# Side-chain replacements in a nanobody against an antiterminator Q protein

The target is an antiterminator Q family protein from Gilliamella, or possibly one domain of it.

Target sequence: MIETKVLLKMWSNSIIASGLPNASRPTIYNAPIANRQYLLDEEVERIERAMTDLFNDSPERHSLVKSAYIHKKSCSSIAKIVNCRTDKITLMLSEAEFFIRGRVIDYFKNR

Starting nanobody, numbered sequentially along the chain: DVQLQASGGGSVQAGGSLRLSCVASQNVSSFARLGWYRQVPGSQRERVALISGGSITYAGSVEGRFTISRDNAKNSIYLQMNNLKPEDSAVYYCRASSYMAYWGQGTQVTVSS

The two are predicted to dock like this:
């Protein structure tokens, strides 16, 4: 399976492109995922399902993923905003990424 | 915190029309993806229509017959369903998402031959 951080960056690209008028989206189903900038609609929906599960499990970790990947904030920037140590934020983000990996690995592992 | 209320389902003869409505508790313009999905018992939920990034896509089985639209002033999305067929019978769900998905509770559509 592609690294979860790379997958989430592609997910972020796809969400941001959805907010732009006339945005192009990939339609290539047979290309390896590692060769694409964007996720297909079905792939976005699989990530959204994992993000929904994450929110139900831990709204705080869901908010961290959103801050890091959608709002492009560094862990040190997030730590300053929430007034805690950067290494705590890094660990919590890694835990959230592992949670997401566990929810999507069966879908993405051979793609 | 986001609530979606679907309505407009019912029974109709084949060839007939229905219009589904879905009202959101906040601005529909705040979502990256707005769509309608359907499910028959024993099957996976399938996407019927999607608005994303200014683009609209449809499932092949409904293209030319169904039209998704939105009304930002009414916080609503719609599905106009024309030339309905018995295979269109399902529970229809509206969906809105950006970072996670929110679903309506569903509205039953039944098409008789």
């Amino acid at each position: 399976m592609i690294e979860t951080k790379v997958l989430l960056k592609m997910w972020s690209n796809s969400i941001i492109a959805s907010g732009l008028p006339n945005a192009s989206r990939p339609t290539i189903y047979n290309a390896p995922i590692a060769n694409r900038q964007y996720l297909l609609d079905e792939e976005v929906e699989r990530i959204e399902r994992a993000m929904t599960d994450l929110f139900n499990d831990s709204p705080e970790r869901h908010s961290l993923v959103k801050s890091a990947y959608i709002h492009k904030k560094s862990c040190s920037s997030i730590a300053k905003i929430v007034n805690c140590r950067t290494d705590k934020i890094t660990l919590m983000l890694s835990e959230a990424e592992f949670f997401i990996r566990g929810r999507v690995i069966d879908y993405f592992k051979n793609r | 915190d986001v609530q979606l209320q679907a309505s407009g389902g019912g029974s109709v003869q084949a060839g007939g029309s229905l219009r589904l409505s879905c009202v959101a508790s906040q601005n529909v313009s705040s979502f990256a993806r707005l769509g309608w999905y359907r499910q028959v018992p024993g099957s996976q939920r399938e996407r019927v229509a999607l608005i994303s990034g200014g683009s609209i896509t449809y499932a092949g089985s409904v293209e030319g017959r169904f039209t998704i639209s939105r009304d930002n002033a009414k916080n609503s999305i719609y599905l106009q369903m024309n030339n309905l067929k018995p295979e269109d019978s399902a529970v229809y769900y509206c969906r809105a998402s950006s970072y996670m998905a929110y679903w309506g509770q569903g509205t039953q559509v039944t098409v008789s031959s």

All structures here were modelled, and all effects on binding were predicted from those models rather than measured.

## Step 1: S55L and M100Q

With S55L in CDR2 and M100Q in CDR3, predicted affinity fell sharply. The binder's S55 had only grazed target A23, whereas M100 had packed against target T52 and F55. The variant had no reliable pose, and the loss could not be assigned to either replacement. The starting nanobody remained the working design.

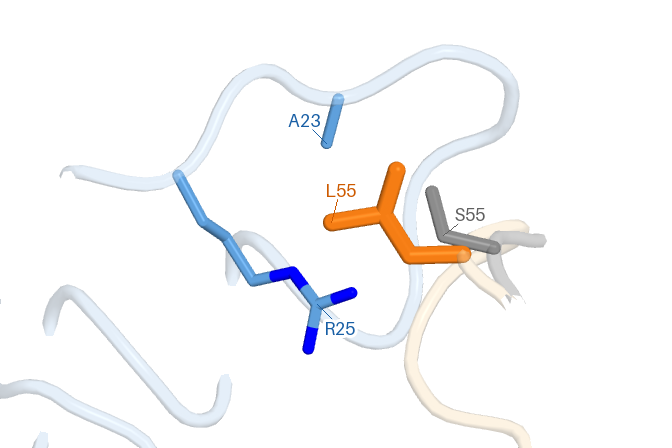
S55L near target A23 and R25, overlaid on the earlier pose, with the old side chain gray, the new one orange and target residues blue. These views use one predicted model apiece and draw its polar contacts as dashes; the text goes by what most predictions agree on, which may be fewer bonds.

## Step 2: L50H and S97K

Pairing L50H in CDR2 with S97K in CDR3 lowered predicted affinity greatly. The binder's L50 had rested against target D41, and S97 had hydrogen-bonded to target E48. Lysine beside a glutamate looks attractive, but a long side chain also needs room. No dependable pose emerged to show which replacement was at fault, and both were dropped.

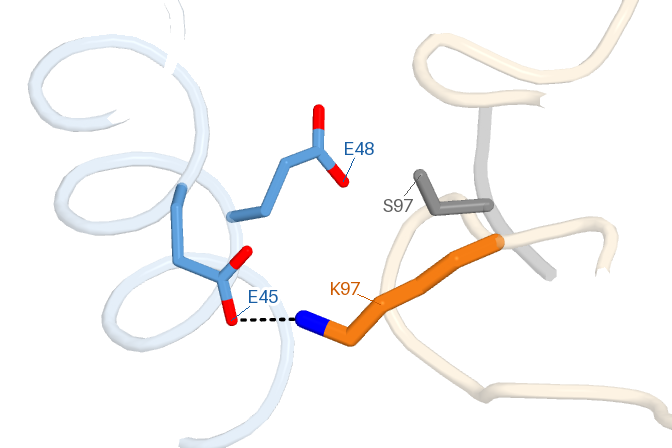
S97K with target E45 and E48.

## Step 3: S97G

S97G alone caused a large fall in predicted affinity and was discarded. Glycine lacks the hydroxyl that had bonded to target E48, and it makes a loop more flexible. Either effect may have mattered, although the variant's placement was too uncertain to tell.

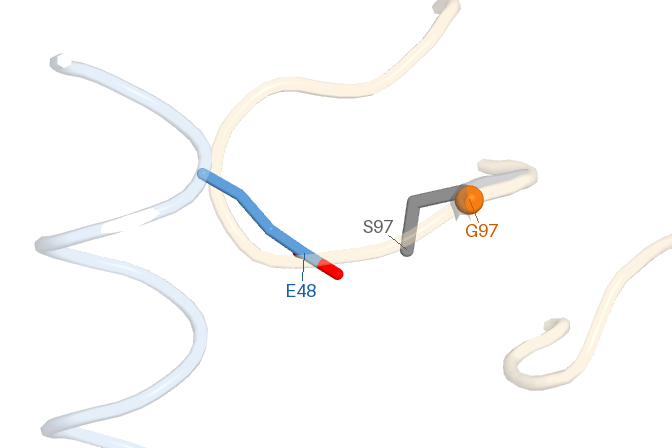
S97G beside target E48, overlaid on the earlier pose.

## Step 4: A32S and Y99N

Predicted affinity fell when A32S in CDR1 was combined with Y99N in CDR3. The binder's A32 had lightly touched target I15 and S18, while Y99 had packed against target K66 and I70. Losing the aromatic ring was a plausible cause, but the pair gave no trustworthy pose and the effects were inseparable. Neither was kept.

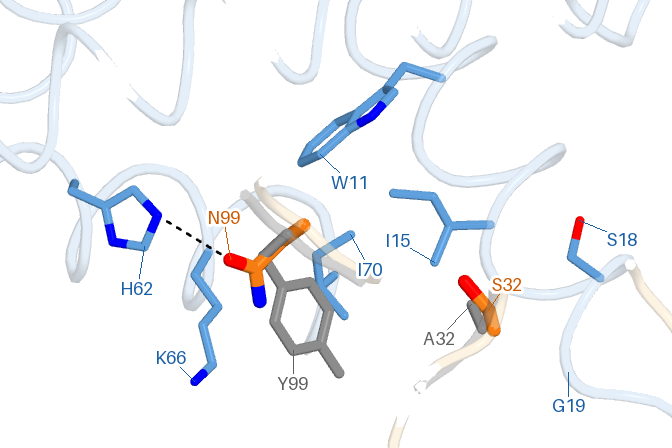
Y99N and A32S with target residues including I15, S18, K66 and I70.

## Step 5: S98L

The CDR3 replacement S98L raised predicted affinity and entered the working design. Serine had brushed target W11, I15 and E48, and leucine made only glancing contact with I15 and E48. Elsewhere, the binder's S52 lost its hydrogen bond to target S18. These changes did not explain the gain. Leucine may have helped seat the loop, since the neighbouring Y99 now also packed against target W11 and I15.

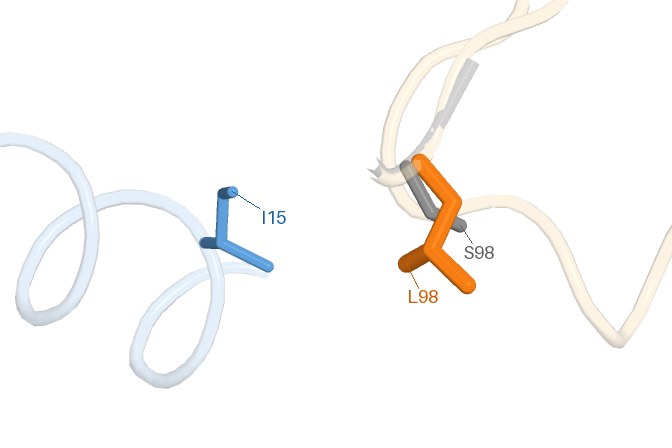
S98L beside target I15.

## Step 6: L98A

Shortening the same side chain with L98A lowered predicted affinity. Alanine skimmed target W11, I15 and E48, as serine had, and the bond from binder S52 to target S18 returned. Recovering a hydrogen bond was thus not enough to improve the design. Leucine stayed, its advantage over both smaller residues suggesting that some nonpolar bulk helped here.

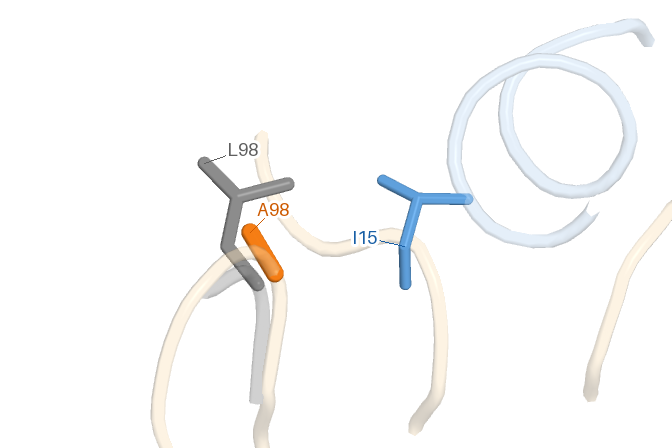
L98A beside target I15.

## Step 7: R33S

After R33S in CDR1, predicted affinity dropped steeply. The binder's arginine had formed salt bridges with target D41, E45 and E48, hydrogen-bonded to the D41 backbone, and packed against D41 and V44. Serine has neither the charge nor the reach to span this acidic helical face, which probably explains why no convincing pose remained. R33 was retained.

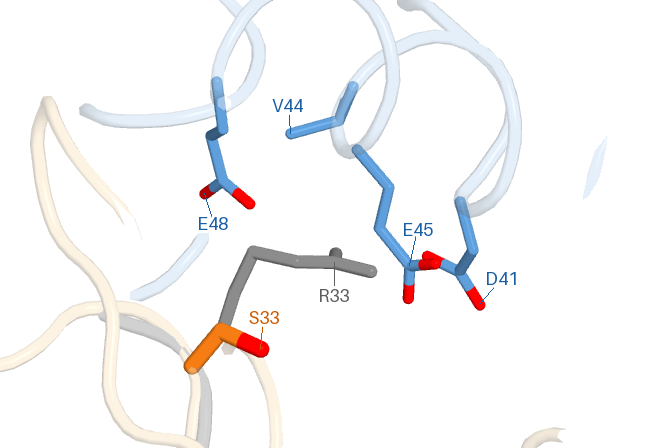
R33S with target D41, V44, E45 and E48, overlaid on the earlier pose.

## Step 8: R33D and Y99W

Together, R33D and Y99W sent predicted affinity far below that of the working design. Aspartate put a negative charge where arginine had faced the target's acidic residues. Tryptophan enlarged a ring that had packed against target W11, I15, K66 and I70. The pose was unresolved and both were dropped. Charge reversal could have sufficed for the loss, so tryptophan's own effect remained unknown.

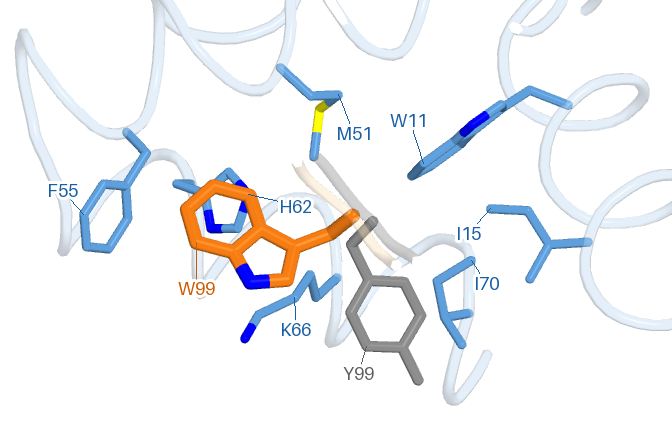
Y99W among target residues including W11, I15, K66 and I70, overlaid on the earlier pose.

## Step 9: A101G

A101G in CDR3 reduced predicted affinity by a wide margin and was not kept. Both alanine and glycine hydrogen-bonded to target T52 through their backbone, so the contacts left the loss unexplained. One possibility is that glycine's extra freedom made the loop costlier to hold in its bound shape.

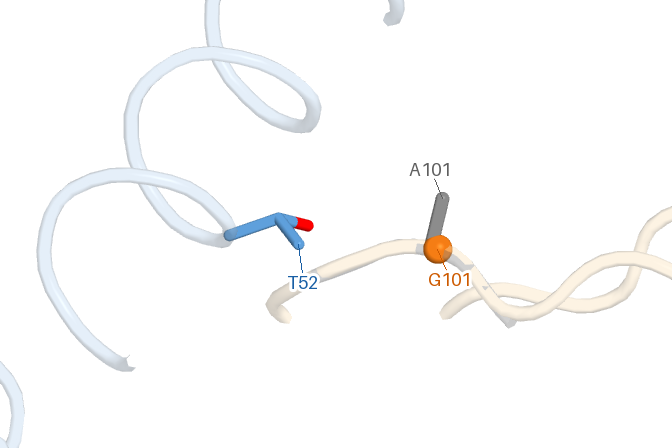
A101G beside target T52.

## Step 10: G53V

Predicted affinity declined with G53V in CDR2. Glycine had lain lightly against target S18, whereas valine packed on target A17, and the binder's A32 gained packing on target I15. More contact did not make a better design. A branched side chain may have strained a loop shape that glycine adopts easily, and G53 stayed.

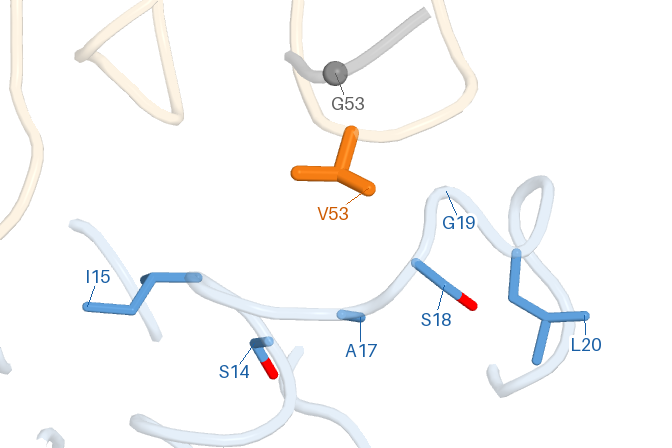
G53V with target residues including I15, A17 and S18.

## Step 11: S55G

S55G lowered predicted affinity, leaving the working design unchanged. Neither serine nor glycine touched the target consistently at this CDR2 position, so direct contacts offered no explanation. Serine may instead have supported the loop's conformation.

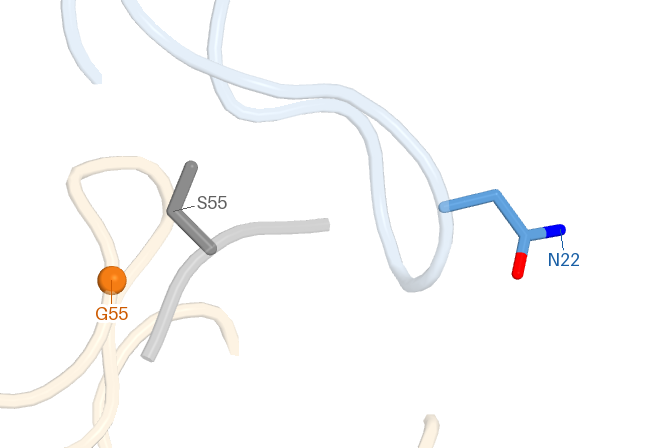
S55G near target N22.

## Step 12: R33L and L98G

The combination of R33L and L98G brought a large fall in predicted affinity. The nanobody settled into a different pose, with L33 against target F55 and P59, and G98 just reaching target E60 and S63. The arginine's salt bridges to target D41, E45 and E48 were gone. Both replacements removed residues that earlier steps had favored, so either could have contributed, and neither was adopted.

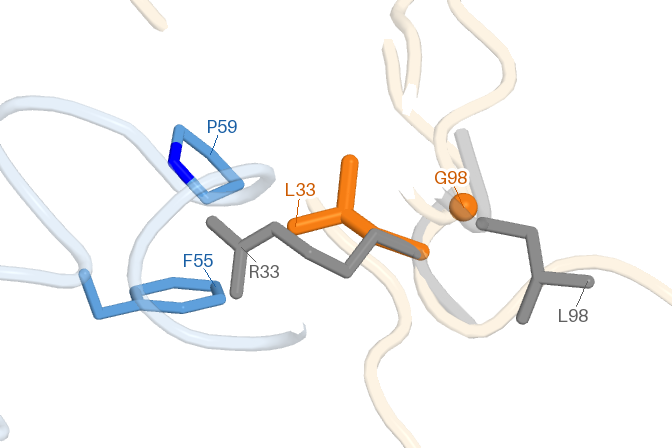
R33L and L98G with target F55 and P59, the earlier binder overlaid on the variant's pose.

## Step 13: R33P

With R33P, predicted affinity fell heavily. The pose shifted here too, and proline packed on target P59 in place of arginine's contacts along the acidic helix. Because this replacement came alone, it suggested that R33 helped determine where the nanobody docked, although proline could also have distorted the backbone. Arginine stayed.

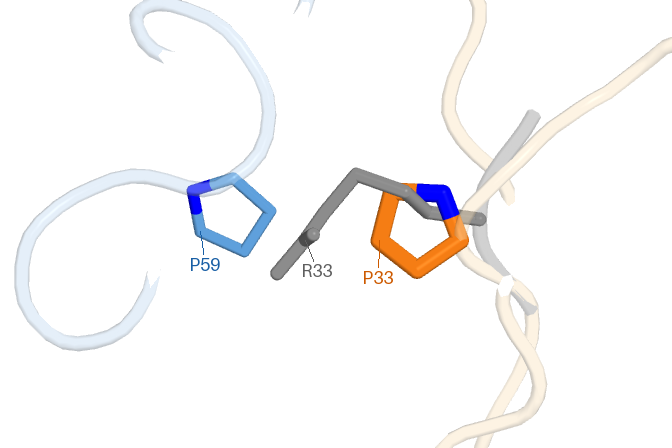
R33P beside target P59, the earlier binder overlaid on the variant's pose.

## Step 14: R33K and G53R

R33K with G53R cut predicted affinity severely, and both were set aside. Lysine kept the positive charge but lacked arginine's broad guanidinium group, which can engage several carboxylates at once. Meanwhile, a bulky side chain replaced the glycine next to target S18. With no credible pose and two replacements, this step could not establish whether lysine alone would serve.

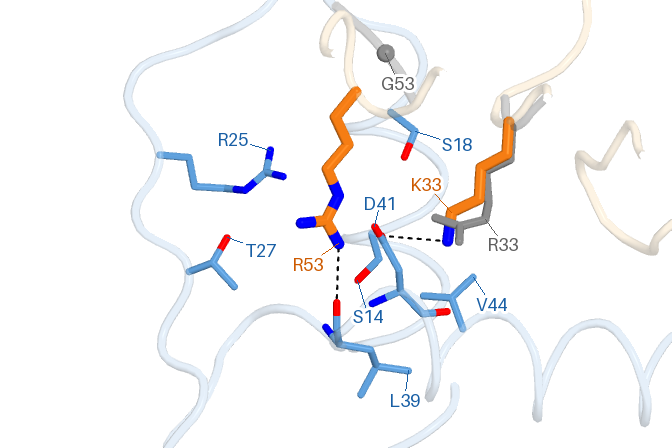
R33K and G53R with target residues including S18, R25, D41 and V44.

## Step 15: S55A and S97K

When S55A accompanied S97K, predicted affinity fell a long way. The binder's S55 had made no lasting target contact, but S97 had supplied a hydrogen bond to target E48. No reliable pose was found, and neither replacement was kept. Every variant lacking S97 had fared poorly, consistent with a need for a small polar side chain, though lysine was never tried alone.

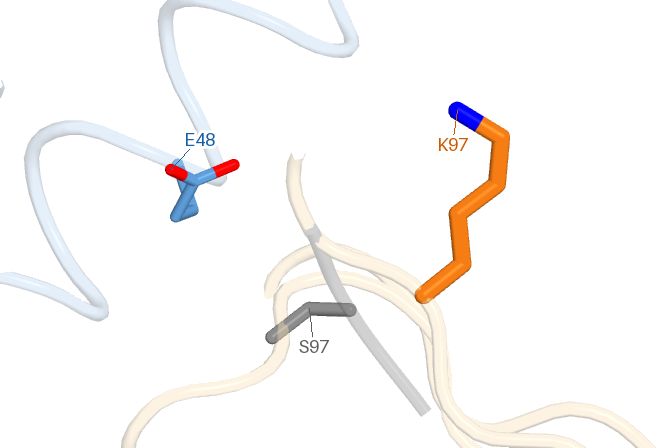
S97K beside target E48.

## Step 16: Y99F

Y99F left predicted affinity essentially unchanged. Phenylalanine preserved the packing on target I15, K66 and I70, though not on W11. The hydroxyl therefore appeared dispensable, with the ring doing most of the work against these side chains, including lysine's hydrocarbon stem. The working design kept tyrosine.

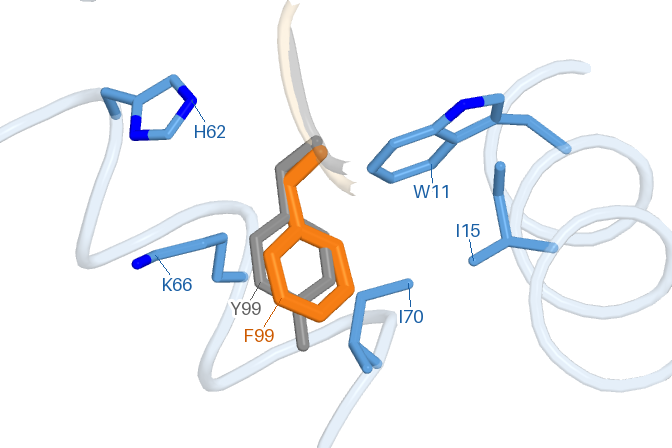
Y99F with target W11, I15, H62, K66 and I70.

## Step 17: S52R and M100Q

With S52R in CDR2 and M100Q in CDR3, predicted affinity rose, and both joined the working design. The binder's S52 had scarcely touched target S18. Arginine packed against target D41 and formed a salt bridge with it, despite lying near the target's positively charged R25.

Glutamine kept methionine's packing on target M51, T52 and F55, and turned a packing contact with target H62 into a hydrogen bond. Either replacement could have supplied the gain. M100Q had also been part of the large loss in step 1, so that loss probably reflected S55L or the different sequence background.

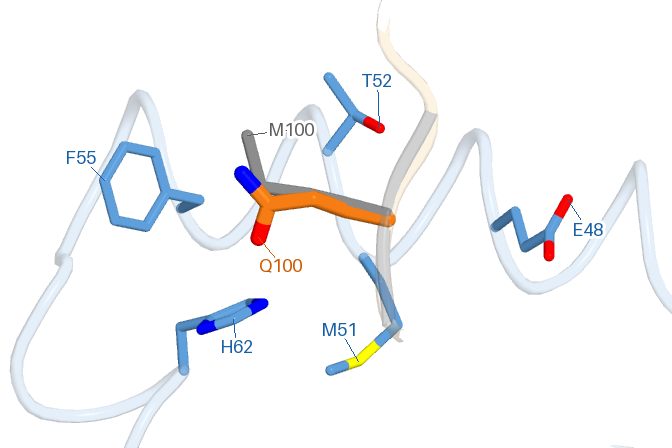
M100Q with target E48, M51, T52, F55 and H62.

## Step 18: A101E

A101E increased predicted affinity and was carried forward. Glutamate retained the backbone hydrogen bond to target T52 and added packing against target R49 and T52. Its charge may have suited the nearby arginine, but no salt bridge was modelled. Glutamate ranked above alanine and alanine above glycine, suggesting that the side chain mattered beyond the backbone bond they all shared.

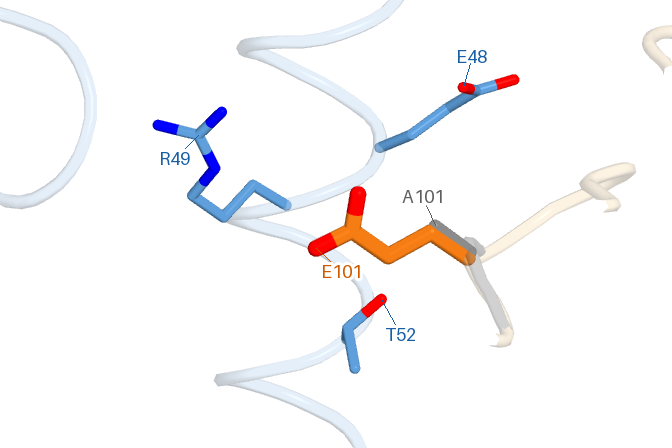
A101E with target E48, R49 and T52.

## The final design

The best design carried S52R, S98L, M100Q and A101E. Its predicted affinity was far above that of the starting nanobody, and its interface was modelled with confidence.

Final sequence: DVQLQASGGGSVQAGGSLRLSCVASQNVSSFARLGWYRQVPGSQRERVALIRGGSITYAGSVEGRFTISRDNAKNSIYLQMNNLKPEDSAVYYCRASLYQEYWGQGTQVTVSS

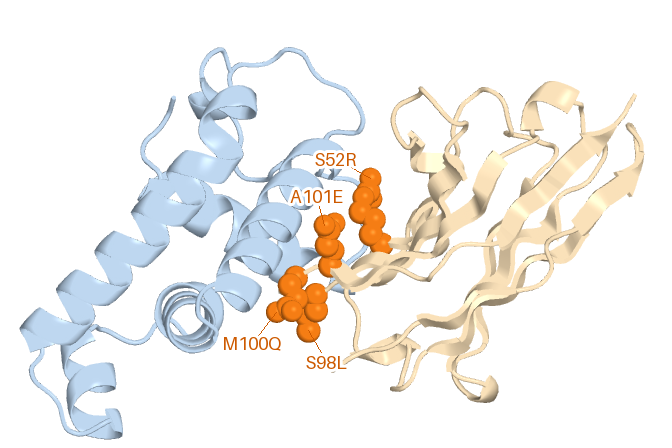
The whole final complex, with the target pale blue, the binder pale orange and the side chains that differ from the start as orange spheres.

## What this target wants from a binder

The predictions favored positive and hydrogen-bonding side chains facing the target's acidic helix. In the final model, binder R33 bridged target D41 and E45, R52 paired with D41, and S97 hydrogen-bonded to E48. Other binder residues supported this face but were never varied: Y37 bonded to target E45, R47 paired with E42 and E45, and R95 paired with E48. Binder L50 packed on target D41 and was never replaced alone.

Along CDR3, the predictions favored leucine at 98 and a tyrosine or phenylalanine ring at 99 against target I15, K66 and I70. Position 100 suited a side chain able to pack on target T52 and F55, with glutamine also bonding to H62. At 101, they favored glutamate lying against target R49 and T52.

The predictions argued against giving up binder R33 or S97, putting glycine at 55 or 101, and adding bulk at G53, whose backbone bonded to target S18 in the final model. Extra contacts alone were no guarantee of higher predicted affinity, and even residues that hardly touched the target could matter.